Nanobody design against the regulator of nucleoside diphosphate kinase

A leucine on a helix near the N-terminus, covered by both framework and CDR3 of the starting nanobody, marks this site on the regulator of nucleoside diphosphate kinase from Algoriphagus. All structures and outcomes here are computed, not measured: each effect comes from comparing predicted interfaces.

Target: MKLQLKESDYLIIRSLITNSKTQIPLNEKLKLEEEIQKSRIIKDRNFPPDVVCLGCRVEILDLNSMIKNTLIIVLPEEARIKEQKVSLFAPLAIALLGEKEGQIIQWKVQRGTLRLKIIKVEQAVD

Starting nanobody: DVQLVESGGGSVQAGGSLRLSCAASGRTSSILLFAWFRQAPGKEREFVVAINRRNGGASYADSVKGRFTISVDNAKDTVYLQMNSLKPEDTAVYYCAAIGRRRRSYGYRAYWGLGTQVTVSS

Structure prediction before any mutation:
């Protein structure tokens, strides 16, 4: 099954990538546009709790180094690297969006391809 | 919670104009952006327009660009959609939406109004 996209995330992403004032690199914009087009939109109350969405804390394991990293996916203006808050427009955040706990993603970097396992997804709750 | 109430829908002839309003109440300080979506019978809900309430940046679907204008009155927590040069293809239920920051966690929440009918006859 292709990506599951939370309805609120869809609304946010759609509004940002069509806004001429949004600063987003072309590659990331094209990737988000493609993912939106391929995704099944799920109402917020029905969204699976183990799928990465905006506002999630995500723990990933680099399968080569066995190093764990944690990040929180946030809006671009809220990005704070020292607090592990990574912009929705960052390449890693785009690669994680819509993926499920236990999945292994391949993330291309300049030195090759990293294999990252999604260990834990913690979605925002009220 | 945030509540959204649309008004201003109705019937007009092609070429006419309508102005939709959406009043937000509740935790309105949490709202980051407003949007309008529409849904015609038998079709999926489609994006019409969004506005960032802080910087006024607006995004329009190609099908409405130049004919529709979104604006926000931040003092009244109200968003407006001015619809000019209406076409029968604009017939739909129009839904106001807002994205708000959650109170106790990282994340965002979408709020939707109940919708208002717009009918454009030829």
């Amino acid at each position: 099954m292709k990506l599951q996209l939370k309805e609120s995330d869809y609304l946010i992403i759609r509004s940002l990538i069509t806004n001429s004032k949004t600063q987003i690199p072309l590659n990331e914009k094209l990737k988000l546009e493609e993912e939106i087009q391929k995704s099944r939109i799920i109402k917020d109350r029905n969204f699976p709790p183990d799928v990465v969405c905006l506002g999630c804390r995500v723990e990933i394991l680099d399968l080569n180094s066995m190093i764990k990293n944690t990040l929180i996916i946030v809006l671009p203006e809220e990005a704070r690297i020292k607090e592990q808050k990574v912009s929705l427009f960052a390449p890693l955040a785009i690669a994680l969006l819509g993926e499920k706990e236990g999945q292994i993603i391949q993330w291309k970097v300049q030195r090759g391809t990293l294999r990252l396992k999604i260990i834990k997804v913690e979605q925002a709750v009220d | 919670d945030v509540q959204l109430v649309e008004s201003g829908g109705g019937s007009v002839q092609a070429g006419g104009s309508l102005r939709l309003s959406c009043a937000a109440s509740g935790r309105t300080s949490s709202i980051l952006l407003f949007a309008w979506f529409r849904q015609a019978p038998g079709k999926e809900r489609e994006f019409v327009v969004a506005i960032n309430r802080r910087n006024g940046g607006a995004s329009y679907a190609d099908s409405v660009k130049g004919r529709f204008t979104i604006s926000v009155d931040n003092a009244k927590d109200t968003v407006y959609l001015q619809m000019n040069s209406l076409k029968p293809e604009d017939t739909a239920v129009y839904y106001c939406a807002a994205i708000g920051r959650r109170r106790r966690s990282y994340g965002y929440r979408a709020y939707w109004g109940l919708g208002t009918q717009v009918t454009v006859s030829s």

Numbering is sequential along each chain, not by an antibody scheme. The leucine is the target's Leu11. Each round changes the running best, initially the starting nanobody.

Round 1 makes L32I in CDR1 and G57Q in CDR2. Leu32 grazes the target's Leu75, and Gly57 its Asn19 and Lys21. Following these changes, the target is predicted to be bound about as well as by the running best, so neither is kept. Ile32 remains peripheral. Gln57 hydrogen-bonds to Asn19 and lies against Lys21, but backbone hydrogen bonds made by the binder's Asn55 and Tyr108 disappear, perhaps cancelling the gain.

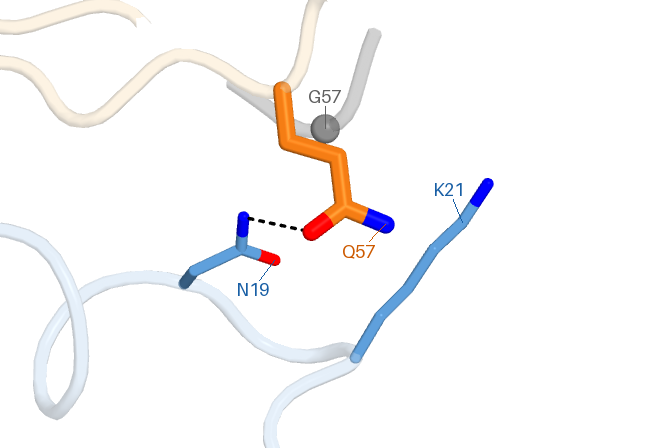
G57Q beside the target's Asn19 and Lys21, with the old side chain gray, the new one orange and target residues blue. Each close-up shows one of several predicted models, with close polar atoms joined by dashes; the description keeps to bonds found in a majority of the models.

Round 2 makes A35S in CDR1, where alanine just reaches the target's Leu11. Once it is introduced, the binder is expected to be neither tighter nor weaker, and alanine stays. Serine finds no steady partner, so this small swap probably matters little.

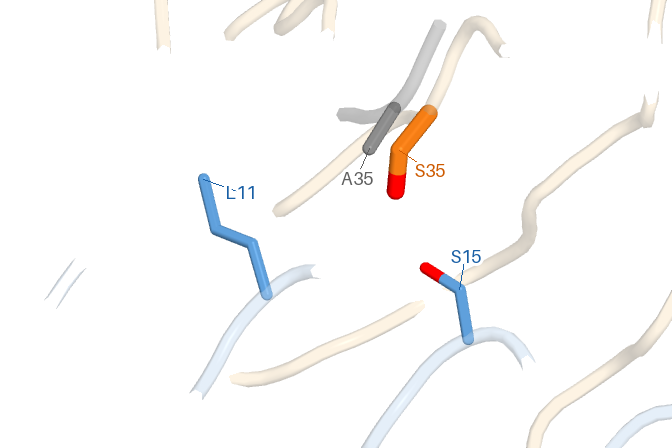
A35S with the target's Leu11 and Ser15.

Round 3 makes Y106R and Y108F in CDR3. Tyr106 rests on the target's Ile72 and Lys85. Tyr108 sits against its Ile12, Leu54 and Leu75, hydrogen-bonding to Glu78 and the Leu75 backbone. The pair appears to impair predicted binding and is dropped. The model cannot place this binder reliably, so contacts offer no explanation.

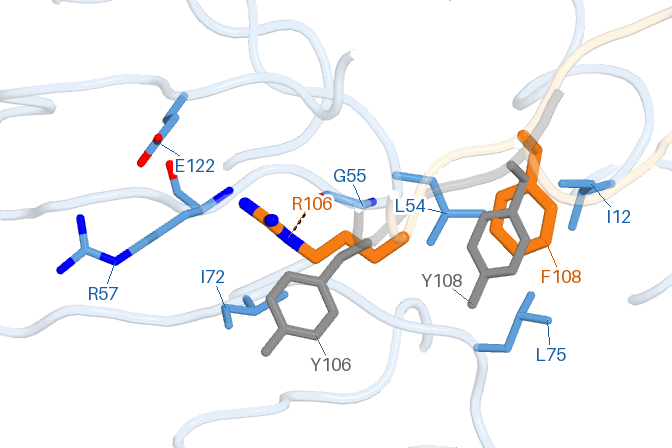
Y108F and Y106R amid target residues including Ile12, Leu54, Ile72 and Leu75.

Round 4 makes A110V in CDR3, where alanine touches the target's Ser8. Incorporating it is not expected to alter affinity appreciably, and it is set aside. Valine meets the same serine, so its extra bulk seems to add nothing.

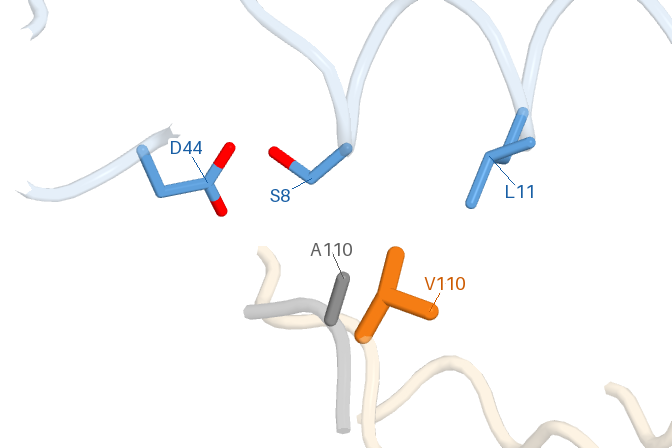
A110V near the target's Ser8, Leu11 and Asp44.

Round 5 makes R102N and R104I in CDR3. Arg102 forms a salt bridge with the target's terminal Asp126 but lies near its like-charged Lys6; Arg104 brushes Val125 and Asp126. Predicted binding under these changes is preserved, and the running best stands. Asn102 still touches Asp126, while Ile104 has no lasting contact. Losing an attraction and a repulsion together may even out.

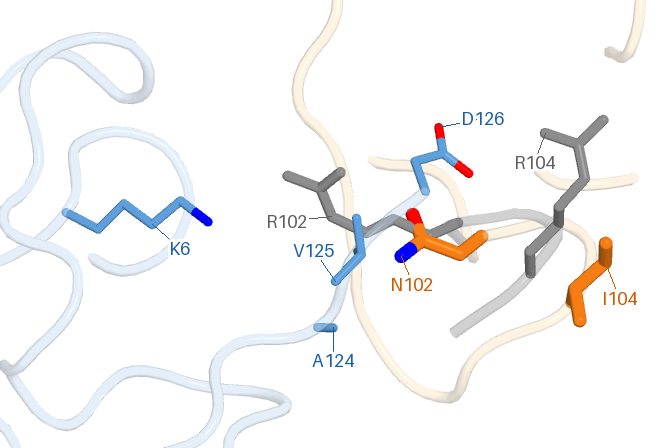
R102N and R104I by the target's Lys6, Ala124, Val125 and Asp126.

Round 6 makes G57I and R104A, at positions that skim the target's Asn19 and Lys21, and its Val125 and Asp126, respectively. Of the running best and this variant, neither is the better predicted binder, so nothing is kept. Ile57 leans on Asn19 and Lys21, but the binder's Asn55 again loses its bond to Lys21, possibly another even trade.

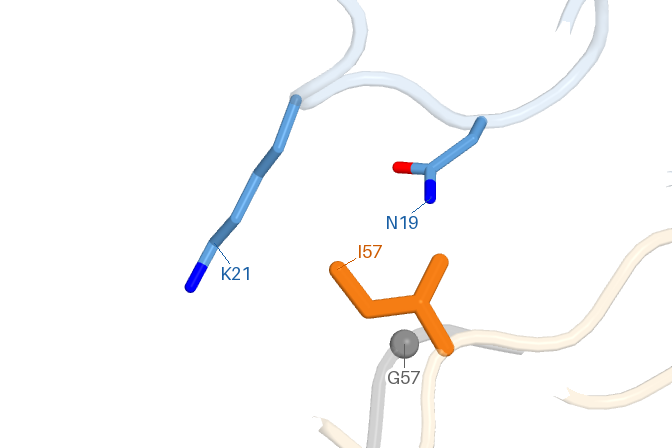
G57I next to the target's Asn19 and Lys21.

Round 7 makes A35R and, in CDR3, S105Y. Ala35 lies at the edge of the target's Leu11; Ser105 touches its Ala124 and hydrogen-bonds to the Val125 backbone. Following these changes, the target is predicted to be bound far worse than by the running best, and both are discarded. No dependable pose emerges. Either large side chain might crowd the interface, but the contacts cannot say.

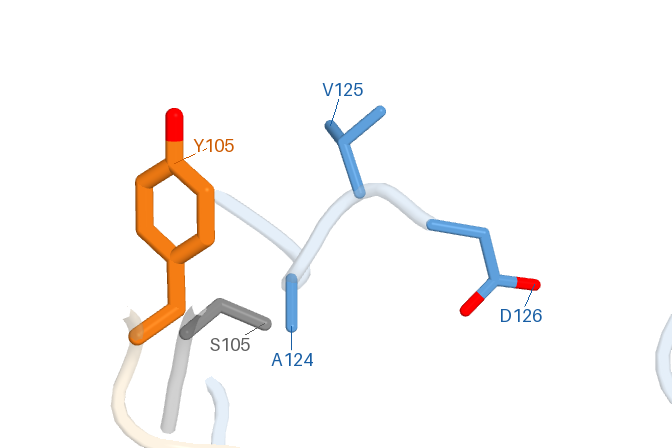
S105Y alongside the target's Ala124, Val125 and Asp126.

Round 8 makes Y108F alone, removing the hydroxyl from the tyrosine that contacts the target's Ile12, Leu54, Leu75 and Glu78. Once it is introduced, the binder is predicted to be tighter and becomes the running best. Phe108 keeps the hydrophobic contacts, and its backbone now bonds to the target's Lys6 and Ser8. The binder's Leu33 also settles onto Leu11 and Ile12. A nonpolar ring probably fits this greasy patch better, despite the lost tyrosine hydrogen bonds. The loss in round 3 thus points to Y106R, alone or in combination.

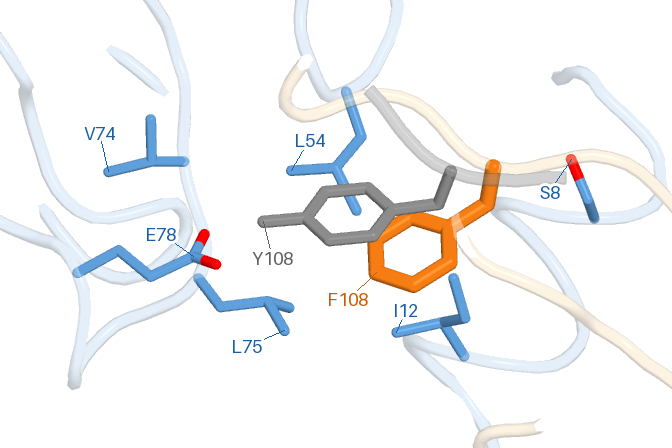
Y108F among the target's Ser8, Ile12, Leu54, Leu75 and Glu78.

Round 9 makes L33S in CDR1 and R104G. Leu33 covers the target's Leu11, Ile12 and Ser15, while Arg104 hardly reaches Asp126. The pair appears to impair modelled binding and is not kept. Ser33 hydrogen-bonds to Ser15, Gly104 makes no steady contact, and the binder's Arg45 loses a salt bridge to Glu7. Uncovering the hydrophobic helix face is a plausible cost, though the changes are not separated.

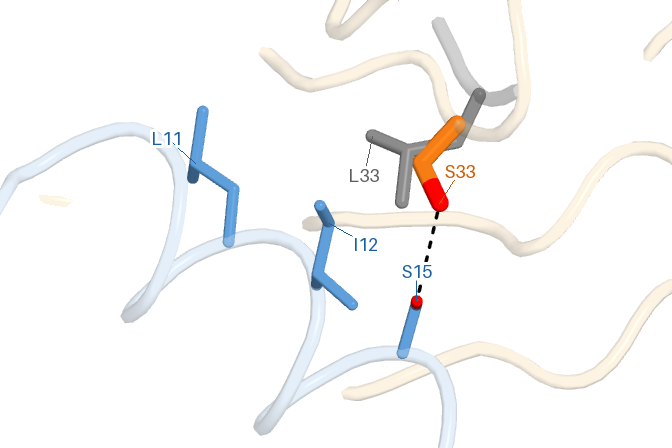
L33S facing the target's Leu11, Ile12 and Ser15.

Round 10 makes N55L in CDR2 and A110E. Asn55 currently hydrogen-bonds to the target's Asn19, and the Ala110 backbone to its Asp44. Incorporating both is predicted to boost affinity, and they are carried forward. Leu55 makes a backbone bond to Lys21, and Glu110 lies against Glu7, Ser8 and Asp44. Elsewhere, the binder's Gly56 gains a backbone bond to Asn19 and its Arg101 a salt bridge to Glu77. Glutamate beside two acids should be unfavorable, so the gain may come from added packing or resettled loops; neither change can be credited alone.

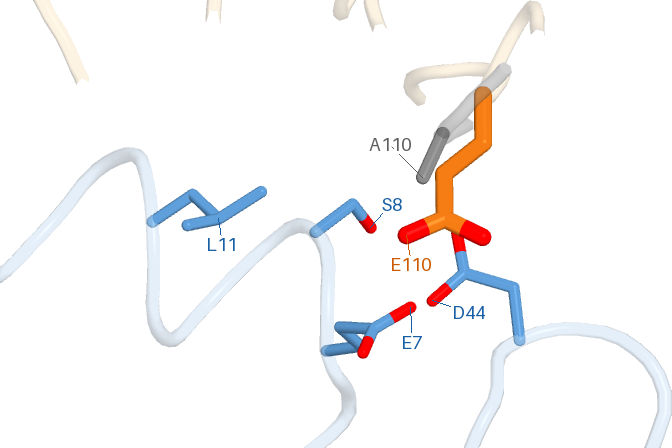
A110E with the target's Glu7, Ser8, Leu11 and Asp44.

Round 11 makes L32Y and R104G. Leu32 now touches the target's Ile12, and Arg104 has no regular partner. Predicted binding under this pair is improved, and both join the running best. Tyr32 spans Ile12 and Leu75, while Gly104 stays clear of the target. The binder's Asn52 gains a hydrogen bond to Ser15, and Phe108 recovers a backbone bond to Lys6. The ring may cover more hydrophobic surface, although glycine could also help CDR3 settle.

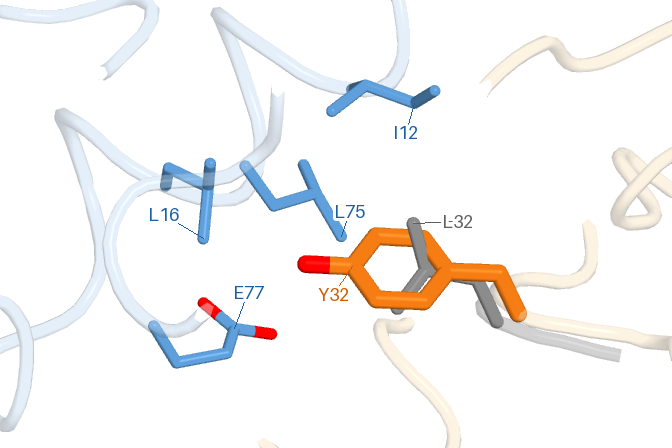
L32Y near the target's Ile12, Leu16, Leu75 and Glu77.

Round 12 makes L33N, replacing the leucine on the target's Leu11 and Ile12. Of the two designs, the running best is the better predicted binder, so leucine stays. Asn33 still touches Ile12 and hydrogen-bonds to Ser15 and the Leu11 backbone, while the binder's Asn52 loses Ser15. As with serine, polar bonds seem a poor substitute for leucine's fit.

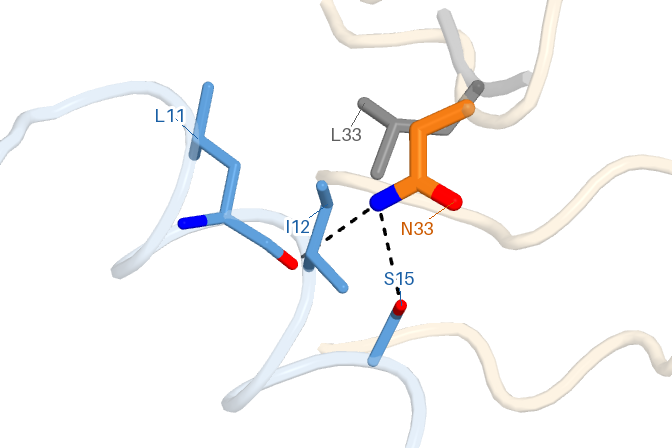
L33N against the target's Leu11, Ile12 and Ser15.

Round 13 makes A35G and G57F. Ala35 now has no consistent contact, and Gly57 grazes the target's Asn19. Following these changes, the target is expected to be bound worse than by the running best, and both are dropped. Gly35 makes no steady contact. Phe57 lies on Thr18 and Asn19, but the bonds from the binder's Asn52 and Gly56 vanish. The ring may displace CDR2, or glycine may loosen the fold.

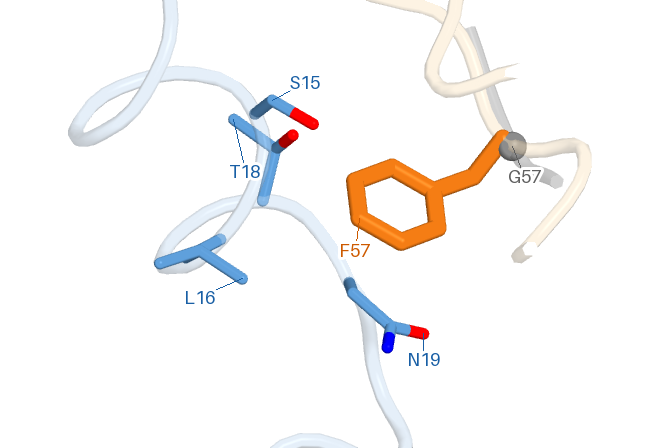
G57F by the target's Ser15, Leu16, Thr18 and Asn19.

Round 14 makes R101L and S105I in CDR3. Arg101 forms a salt bridge with the target's Glu78, and Ser105 only brushes its Ala124. Once these are introduced, the binder is predicted to be far weaker, and neither is kept. Ile105 rests on Ala124, but Leu101 loses hold of the target and Phe108 loses its bond to Lys6. The missing salt bridge is a likely cost, though bulk at 105 also featured in round 7.

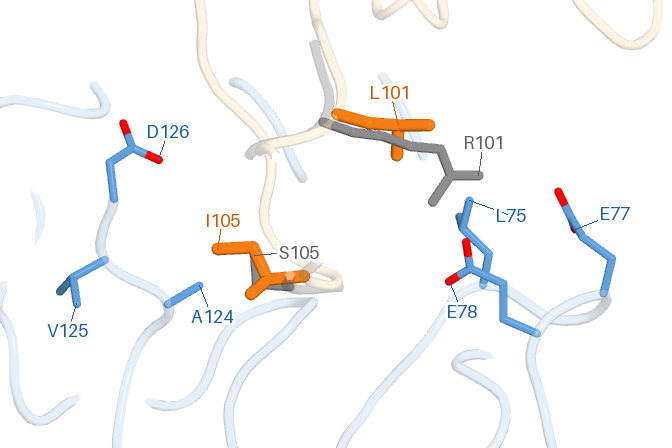
R101L and S105I with target residues including Glu77, Glu78, Ala124 and Asp126.

Round 15 makes R103E and F108L in CDR3. Arg103 just reaches the target's Asp126; Phe108 contacts its Ile12, Leu54 and Leu75 and bonds to Lys6. The pair appears to impair computed binding and is discarded. Glu103 has no steady partner, and Leu108 touches Ser8, Ile12 and Leu54 but misses Leu75 and Lys6. Leucine may be too small for the patch, and the acidic C-terminus may disfavor glutamate.

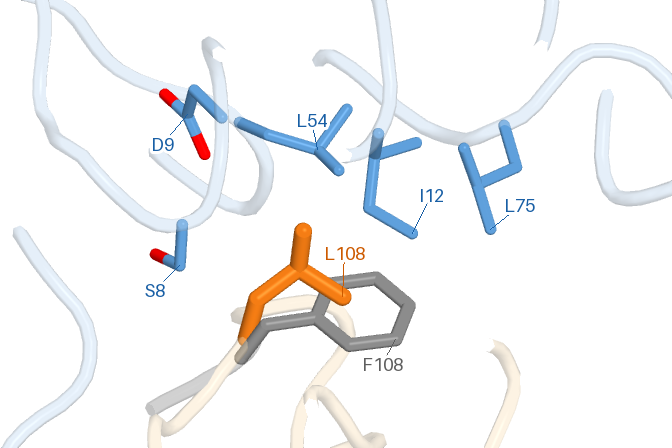
F108L amid the target's Ser8, Ile12, Leu54 and Leu75.

Round 16 makes the reversion L55N together with R102G. Leu55 rests on the target's Asn19, while Arg102 touches its Ala124 and pairs with Asp126. Incorporating these is expected to reduce affinity, so the running best stands. Asn55 hydrogen-bonds to Asn19, but the binder's Asn52 and Gly56 lose their bonds, and Gly102 scarcely reaches Asp126. Since losing Arg102 was tolerated in round 5, CDR2 may be responsible, though the background and replacement differ.

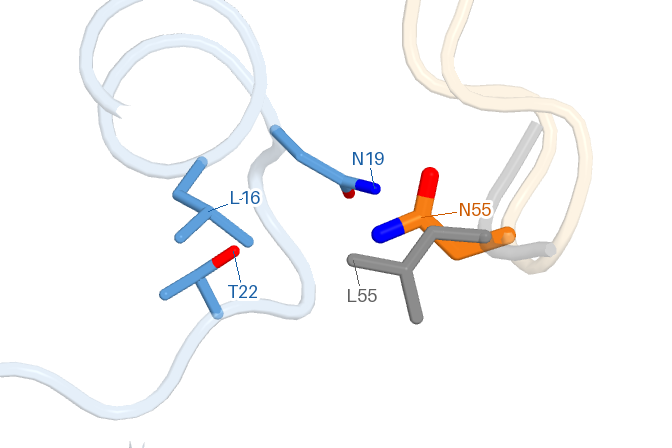
L55N near the target's Leu16, Asn19 and Thr22.

Round 17 makes G56S in CDR2 and Y106T. The Gly56 backbone bonds to the target's Asn19; Tyr106 lies across its Ile72, Val74, Glu78 and Lys85, hydrogen-bonding to the lysine. Predicted binding under this pair is severely impaired, and both are dropped. Ser56 only grazes Asn19. Thr106 keeps Ile72 and Val74 and bonds to the Gly55 backbone, but misses Glu78 and Lys85. The binder's Arg54 also loses a salt bridge to Glu77. Both the ring's reach and glycine's flexibility may matter.

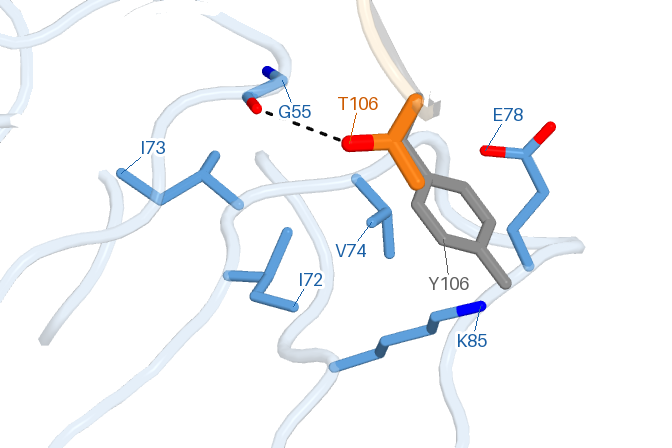
Y106T with target residues including Gly55, Ile72, Val74, Glu78 and Lys85.

Round 18 makes L33F and G57S. Leu33 sits on the target's Leu11 and Ile12, and Gly57 skims its Asn19. Of the two designs, the running best is by far the better predicted binder, and it stays. Phe33 trades Leu11 for Ser15, and Ser57 hydrogen-bonds to Asn19, while the binder's Tyr32, Asn52 and Leu55 all lose contacts. The ring may be too bulky here, though serine's share is unknown.

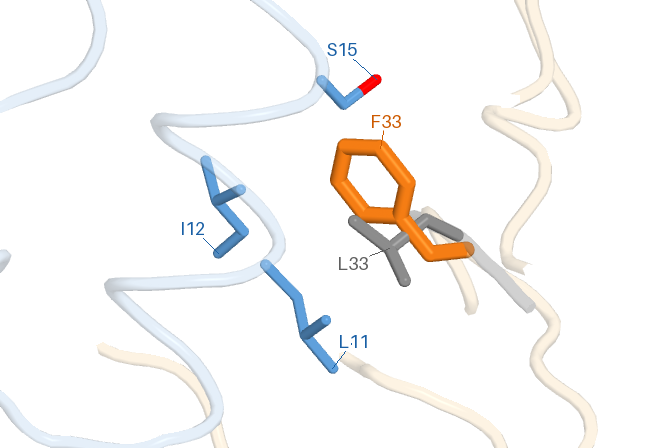
L33F beside the target's Leu11, Ile12 and Ser15.

The best design overall comes from round 11 and carries L32Y, N55L, R104G, Y108F and A110E. It is predicted to bind far better than the start, with a confidently modelled interface.

Final nanobody: DVQLVESGGGSVQAGGSLRLSCAASGRTSSIYLFAWFRQAPGKEREFVVAINRRLGGASYADSVKGRFTISVDNAKDTVYLQMNSLKPEDTAVYYCAAIGRRRGSYGFREYWGLGTQVTVSS

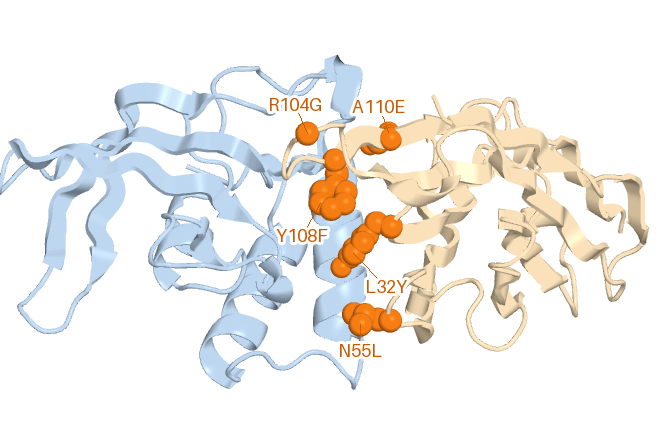
The final complex, with the target pale blue, the binder pale orange and side chains that differ from the start as orange spheres.

The predictions favor close-fitting nonpolar cover for the target's Leu11, Ile12, Leu54 and Leu75. The best-supported choices in the binder are phenylalanine at 108 and leucine at 33, each backed by a single change. The binder's Tyr32, Phe37, Phe47 and Ile99 complete that cover. Around it, the predictions favor Tyr106 reaching the target's Ile72, Val74 and Lys85, and arginines at 101 and 54 facing its Glu78 and Glu77. In CDR2, the favored arrangement has Asn52 bonding to the target's Ser15, with Leu55 and Gly56 at its Asn19. These assignments rest on paired changes or contacts alone, and Glu110 is not shown to help by itself.

The predictions argue against a polar residue at 33 and, less firmly, against an aromatic there, bulk at 35 or 105, and giving up Arg101 or the rings at 106 and 108. Position 104 tolerates several side chains, and no variant adding contacts at 57 comes out ahead.